# Minibinder mutations against a Fic/DOC family protein

The target is a Fic/DOC family protein from the Rhizobium/Agrobacterium group.

Target sequence: MEQGLPSEALALKFEGYLSIHRHLFQDLYEWAGSLRPYTTSRNPGAPFAAPENIAPWMQKQFEFLQSQEYLRELGLSDFAAALASVANELNAAHPFIDGNGRVLRLWLQIVSEKAGFDLSLDRRHAGDWNEASRIGFLTGNCAPLSALLLANLTRLRH

Starting minibinder: SEELREFLRELFKFLQGLIKVLEKEIAKAQKKGSKGSLKLANVLIGFIDRTPEMIQVVHELEKAQ

A model of the two together, with the target as the first chain:
């Protein structure tokens, strides 16, 4: 899962988040690793971050994560809830033209591993992921996303 | 065939260029902000939303050659 990931991604910083997109999509998209330069929305009336707000919003989330000790020292249930909340904020930023969900899910796996957990999400969970993410984005209710993460997290022995 | 493979490579490059043009035109239209410009921006966003899928399909077809 972390095979071939750039070292910047493992530092859990905004620059590392962009590097994940570049790593995943550099062979497909010339704009891999670049922020979108226009406003778009999940649905009519439900806009994602304006382009000028993407970087400040993302930086704020990474500063928050650092202030929370990267969610280490939490029990499994509390970790899942905190992780879902951060994921929801990053979903609202929606920094790329395409590939946002895939970058976020891989990033969540990195955060989980560094906190002592294995997060096992794959294509079987795509429908549940999309629905839980939609509810969190449109309503602020992160409970479905938290439940999805919790069901797929296990504590690492080492 | 070699002809199909070369066509798919050129189509792949075209779609990359299309994304670059569309993102600039969308940003310009949104900055202008008039009702007509915002309608144009929304139409162009619709096109750009489908272009990554086309890039992926063309890439896969080329690899299958």
């Amino acid at each position: 899962m972390e095979q071939g990931l750039p070292s910047e991604a493992l530092a859990l910083k905004f620059e590392g988040y962009l590097s994940i997109h570049r790593h995943l999509f550099q062979d497909l998209y010339e704009w891999a690793g670049s922020l979108r330069p226009y406003t778009t929305s999940r649905n009519p009336g439900a806009p994602f971050a304006a382009p000028e707000n993407i970087a400040p919003w993302m930086q704020k989330q990474f500063e928050f994560l650092q202030s929370q000790e990267y969610l280490r020292e939490l029990g499994l249930s509390d970790f899942a809830a905190a992780l879902a909340s951060v994921a929801n904020e990053l979903n609202a930023a929606h920094p790329f033209i395409d590939g946002n969900g895939r970058v976020l899910r891989l990033w969540l796996q990195i955060v989980s591993e560094k906190a002592g957990f294995d997060l096992s999400l794959d294509r079987r969970h795509a429908g549940d992921w999309n629905e839980a993410s939609r509810i969190g984005f449109l309503t602020g209710n992160c409970a479905p996303l938290s439940a999805l993460l919790l069901a797929n997290l296990t504590r690492l022995r080492h | 065939s070699e002809e199909l493979r070369e066509f798919l490579r050129e189509l792949f490059k075209f779609l990359q260029g299309l994304i670059k043009v569309l993102e600039k035109e969308i940003a310009k239209a949104q900055k202008k902000g008039s009702k007509g410009s915002l309608k144009l921006a929304n139409v162009l966003i619709g096109f750009i939303d489908r272009t990554p899928e086309m890039i992926q399909v063309v890439h896969e077809l080329e690899k299958a050659q």

All structures and outcomes here are computational predictions, with no experimental confirmation.

## E23D, Q30M and Q56A

With E23D, Q30M and Q56A, the binder is predicted to bind far less tightly, and no reliable pose emerges. In the starting design, Glu23 packs against target Pro37 and Tyr38, while Gln30 and Gln56 hydrogen-bond to the target's Thr39 backbone and Tyr29, respectively. Methionine and alanine cannot reproduce those bonds, but the three effects are not separable here.

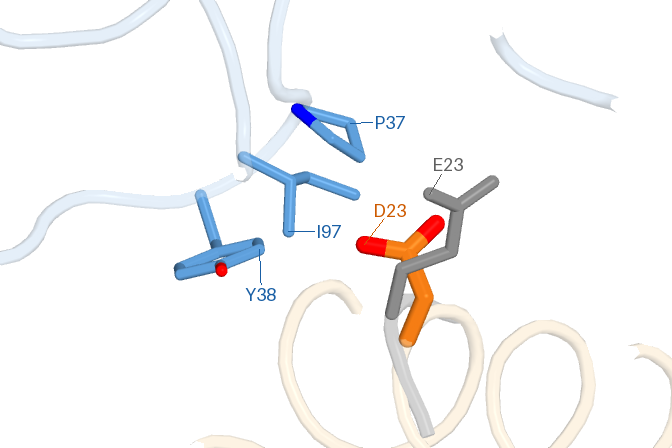
E23D near target Pro37, Tyr38 and Ile97, overlaid on the earlier pose, with the old side chain gray, the new one orange and target residues blue. Here and below, any dashes link polar atoms that lie close in one sampled model; the text counts only contacts that most of the models share.

## F12K, I19V and K20R

Together, F12K, I19V and K20R seem neutral for predicted binding, so the starting design remains the working design. In the binder's first helix, Lys12 gives up the phenylalanine's contact with target Leu28. Val19 still touches target Trp31, and Arg20 preserves the salt bridge to target Glu30. Gains and losses may cancel.

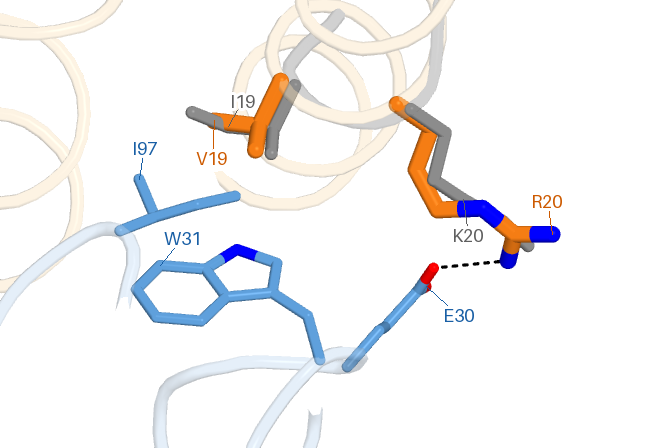
I19V and K20R with target Glu30, Trp31 and Ile97.

## E23D

The E23D change alone is predicted to hurt binding severely, leaving the binder's placement uncertain. Aspartate is one methylene shorter than glutamate, so it may offer less nonpolar contact to target Pro37 and Tyr38 while holding its charge nearer their rings.

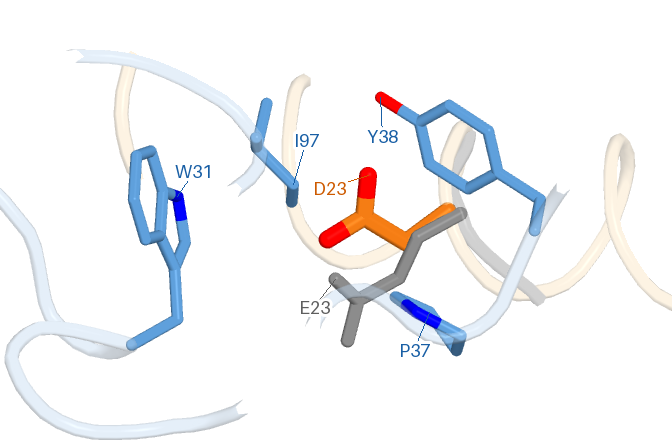
E23D with target Trp31, Pro37, Tyr38 and Ile97.

## Q16M, I19P and E23R

The Q16M, I19P and E23R variant's modelled engagement with the target fades sharply, with no dependable pose. Methionine cannot make binder Gln16's hydrogen bonds to the backbone of target Leu28 and Glu30. Proline may distort the helix facing target Trp31, and arginine reverses the charge beside target Pro37 and Tyr38. Any of these could contribute.

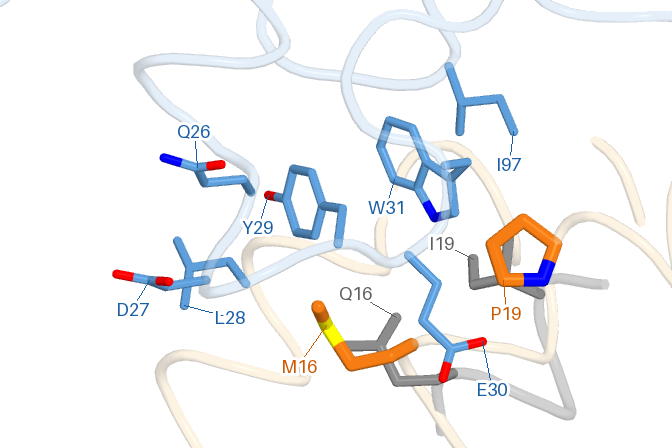
Q16M and I19P overlaid on the earlier pose, near target residues including Leu28, Glu30 and Trp31.

## K20V

With K20V, the binder appears to bind much less tightly, and the prediction does not settle on a pose. Valine cannot form binder Lys20's salt bridge to target Glu30. Since arginine retains that bridge, a long, positive side chain probably matters here.

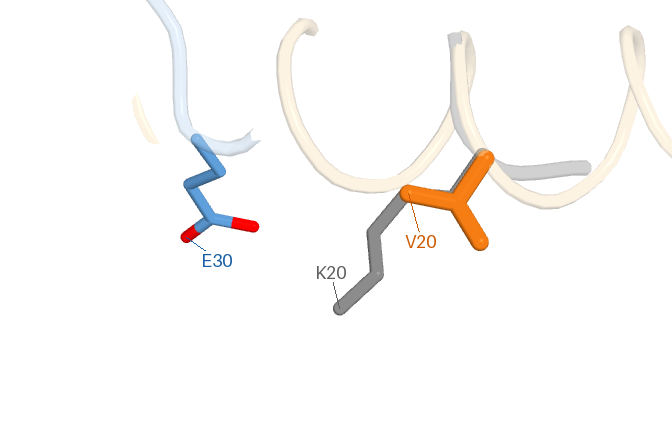
K20V beside target Glu30, overlaid on the earlier pose.

## F12W, I48L and Q56L

Combining F12W, I48L and Q56L seems to hurt predicted binding badly, and the new contacts cannot be assigned. The mutations enlarge the ring facing target Leu28, reshape the side chain against target Tyr38 and Ile97, and remove a hydrogen bond to target Tyr29. Their individual costs are unknown.

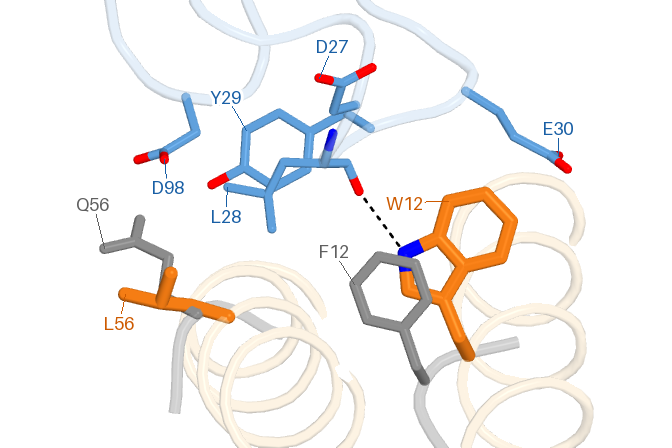
Q56L and F12W with target Asp27, Leu28, Tyr29, Glu30 and Asp98.

## I55L

The I55L change is predicted to hurt binding. On the binder's second helix, leucine still packs against target Tyr29, and binder Glu23 gains contact with target Ile97. However, binder Gln16 and Gln56 lose their hydrogen bonds to the target's Glu30 backbone and Tyr29, respectively, suggesting that the altered branching shifts the fit.

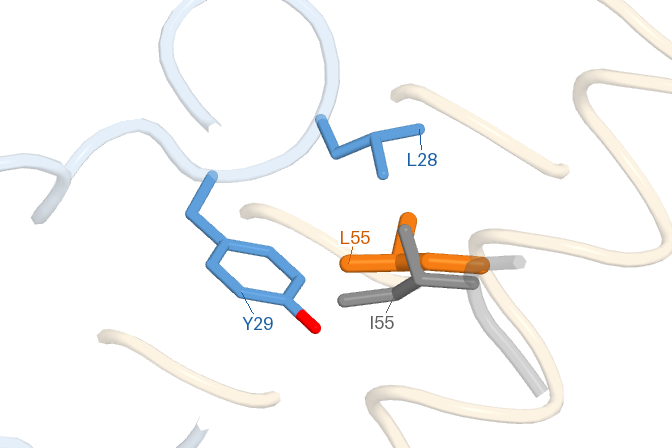
I55L with target Leu28 and Tyr29.

## I55V

The I55V variant's predicted engagement falls steeply, and its position on the target is unresolved. Valine keeps isoleucine's branching but is one carbon smaller. Alongside the leucine result, this suggests that packing against target Tyr29 depends on both reach and shape.

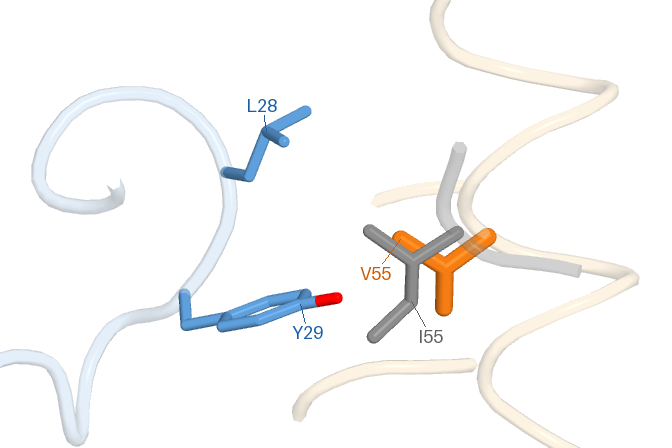
I55V near target Leu28 and Tyr29, overlaid on the earlier pose.

## I19V

With I19V alone, the binder is predicted to bind more tightly, and this becomes the working design. Both side chains pack against target Trp31, so the contacts do not explain the gain. The smaller valine may sit more comfortably against the indole ring.

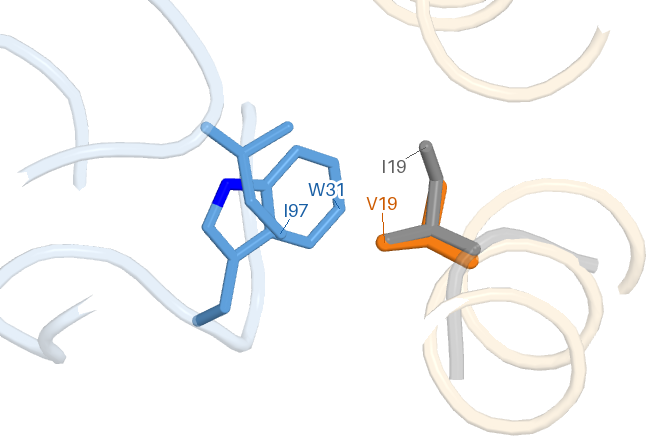
I19V with target Trp31 and Ile97.

## F12L and P52I

Pairing F12L with P52I seems to hurt predicted binding greatly, yielding no trustworthy pose. Leucine replaces the aromatic ring against target Leu28, and isoleucine replaces the proline against target Tyr29 and Asp98. Neither mutation can be singled out.

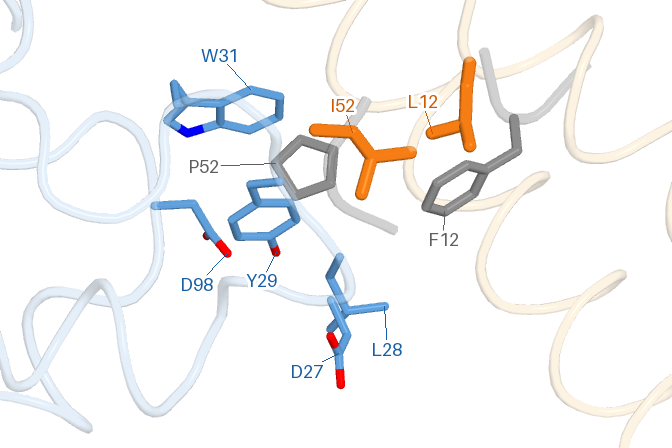
P52I and F12L overlaid on the earlier pose, near target residues including Leu28, Tyr29 and Asp98.

## I45Q, P52I and Q56K

The combined I45Q, P52I and Q56K change is predicted to help binding, and all three mutations join the working design. Binder Gln45 keeps the packing on target Tyr38 and adds hydrogen bonds to target Thr40 and the Thr39 backbone. Binder Ile52 retains contact with target Tyr29 and Asp98 and also reaches Trp31, which binder Ile55 stops touching. Binder Lys56 trades the hydrogen bond to target Tyr29 for a salt bridge with Asp98. The added polar pairing and packing plausibly help, though no single mutation can be credited.

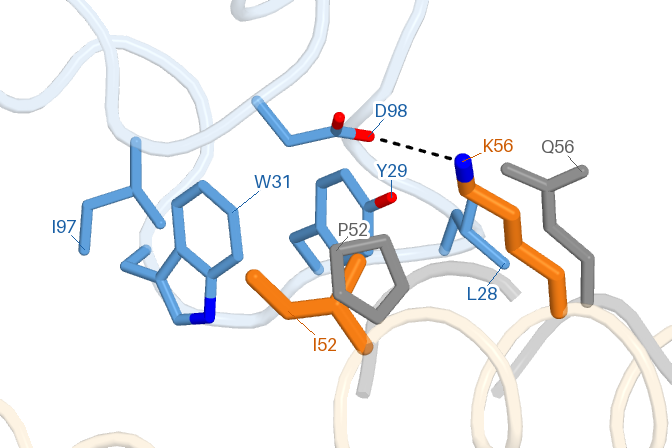
P52I and Q56K with target Leu28, Tyr29, Trp31, Ile97 and Asp98.

## F12E

The F12E variant's computed engagement drops markedly, and it has no well-defined pose. Glutamate replaces the ring on target Leu28 with a negative charge near target Asp27. The earlier Lys12 variant is tolerated without that packing, so charge repulsion may matter more than the lost contact.

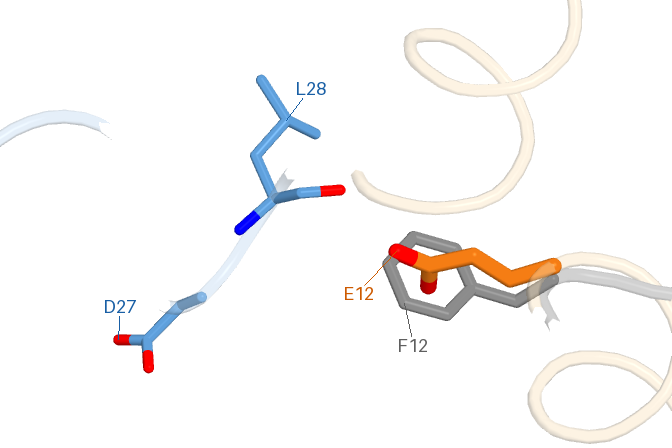
F12E near target Asp27 and Leu28, overlaid on the earlier pose.

## Q16E, I48P and I52T

With Q16E, I48P and I52T, predicted binding is far weaker and the docking is uncertain. Binder Glu16 lacks glutamine's hydrogen-bond donor and brings negative charge toward target Glu30. Proline may disrupt the helix facing target Tyr38, and threonine offers less nonpolar surface to target Tyr29 and Trp31. These possible causes remain entangled.

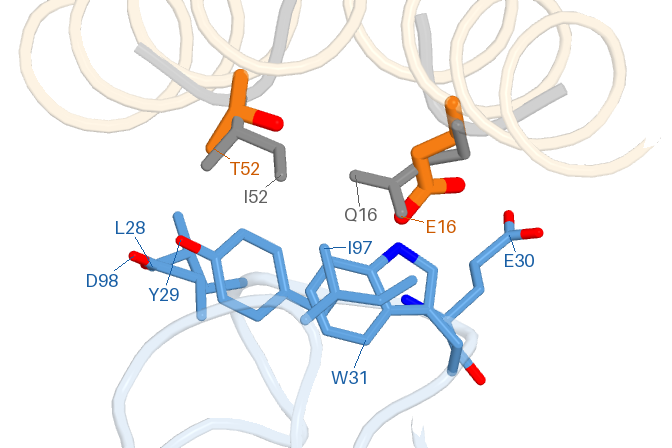
I52T and Q16E overlaid on the earlier pose, near target residues including Tyr29, Glu30, Trp31 and Asp98.

## F12H, A27V and I48V

The set F12H, A27V and I48V seems neutral for predicted binding and is not carried forward. Binder His12 keeps the packing on target Leu28 and hydrogen-bonds to its backbone, while binder Gln16 loses its own bond there. Binder Val27 packs on target Pro37, which alanine only grazes, but binder Val48 largely withdraws from target Tyr38. These and other shifts appear to balance.

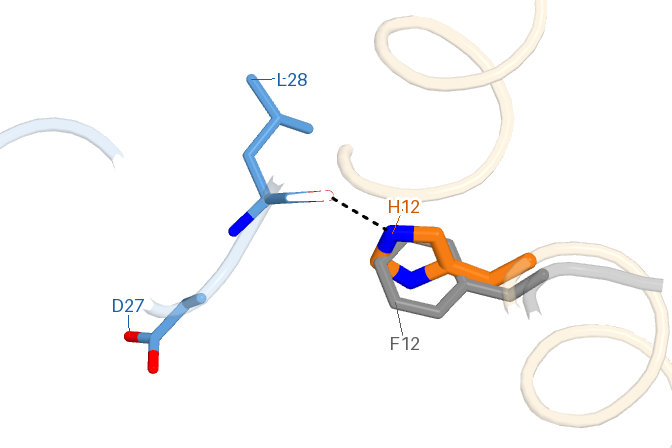
F12H with target Asp27 and Leu28.

## Q16Y

The Q16Y change is predicted to hurt binding substantially. Tyrosine packs on target Tyr29, Glu30 and Trp31 and still hydrogen-bonds to the Leu28 backbone, but the bond to the Glu30 backbone disappears. Binder Phe12, Glu23 and Gln45 also lose interactions with target Leu28, Ile97 and Thr39, respectively. The bulky ring probably displaces the binder.

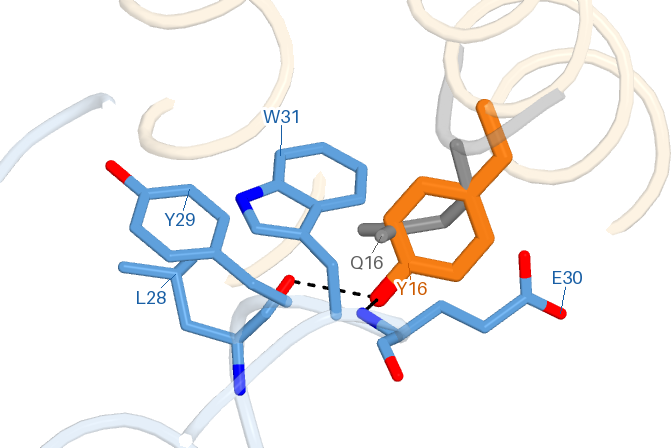
Q16Y with target Leu28, Tyr29, Glu30 and Trp31.

## E23V and A27M

The E23V and A27M variant's predicted engagement intensifies, and it becomes the working design. Binder Val23 keeps the packing on target Pro37 and Tyr38, though not Ile97, and Met27 extends onto Pro37. Binder Gln45 now hydrogen-bonds to target Tyr38 instead of Thr39 and Thr40, and binder Ile52 leaves target Trp31. Nonpolar cover for the proline and tyrosine rings may explain the pair's gain, consistent with the poor result for Asp23.

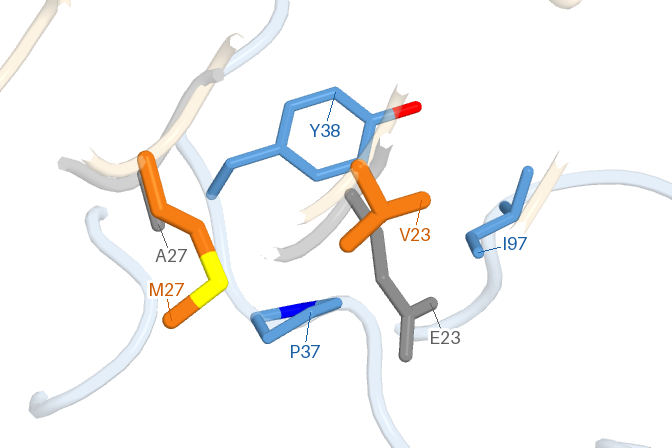
E23V and A27M with target Pro37, Tyr38 and Ile97.

## The resulting design and the target's preferences

The best design carries I19V, E23V, A27M, I45Q, P52I and Q56K. It is predicted to bind far better than the starting design, with a confidently modelled interface.

Final minibinder: SEELREFLRELFKFLQGLVKVLVKEIMKAQKKGSKGSLKLANVLQGFIDRTIEMIKVVHELEKAQ

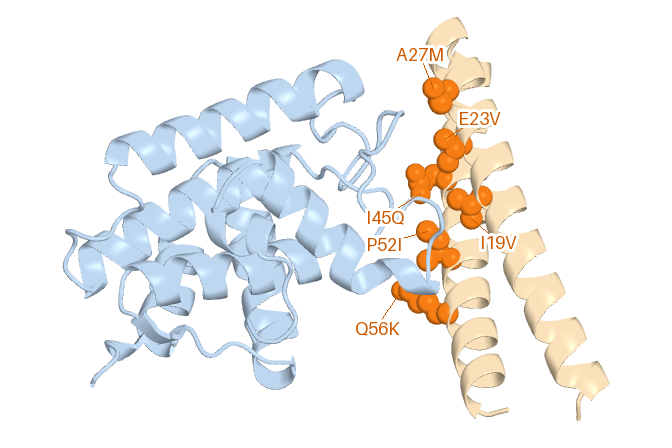
The whole final complex, with the target pale blue, the binder pale orange and side chains that differ from the start as orange spheres.

The predictions favor nonpolar packing on the target's exposed rings. Binder Val19 meets Trp31, binder Val23, Ile26, Met27 and Ile48 cover Pro37 and Tyr38, and binder Ile52 and Ile55 meet Tyr29. Binder Phe12 and His59 pack on target Leu28, with histidine at position 12 tolerated in combination.

Around these contacts, the predictions favor positive side chains at binder positions 20 and 56, paired with target Glu30 and Asp98. Glutamines at binder positions 16, 30 and 45 supply hydrogen bonds to the target's Leu28 and Glu30 backbone, Thr39 backbone and Tyr38, respectively. Support for the choices at 23, 27, 45, 52 and 56 comes from grouped mutations.

The predictions disfavor glutamate at binder position 12, tyrosine at 16, valine at 20, aspartate at 23, and leucine or valine at 55. Prolines at 19 and 48 also look risky, although both appear only alongside other mutations.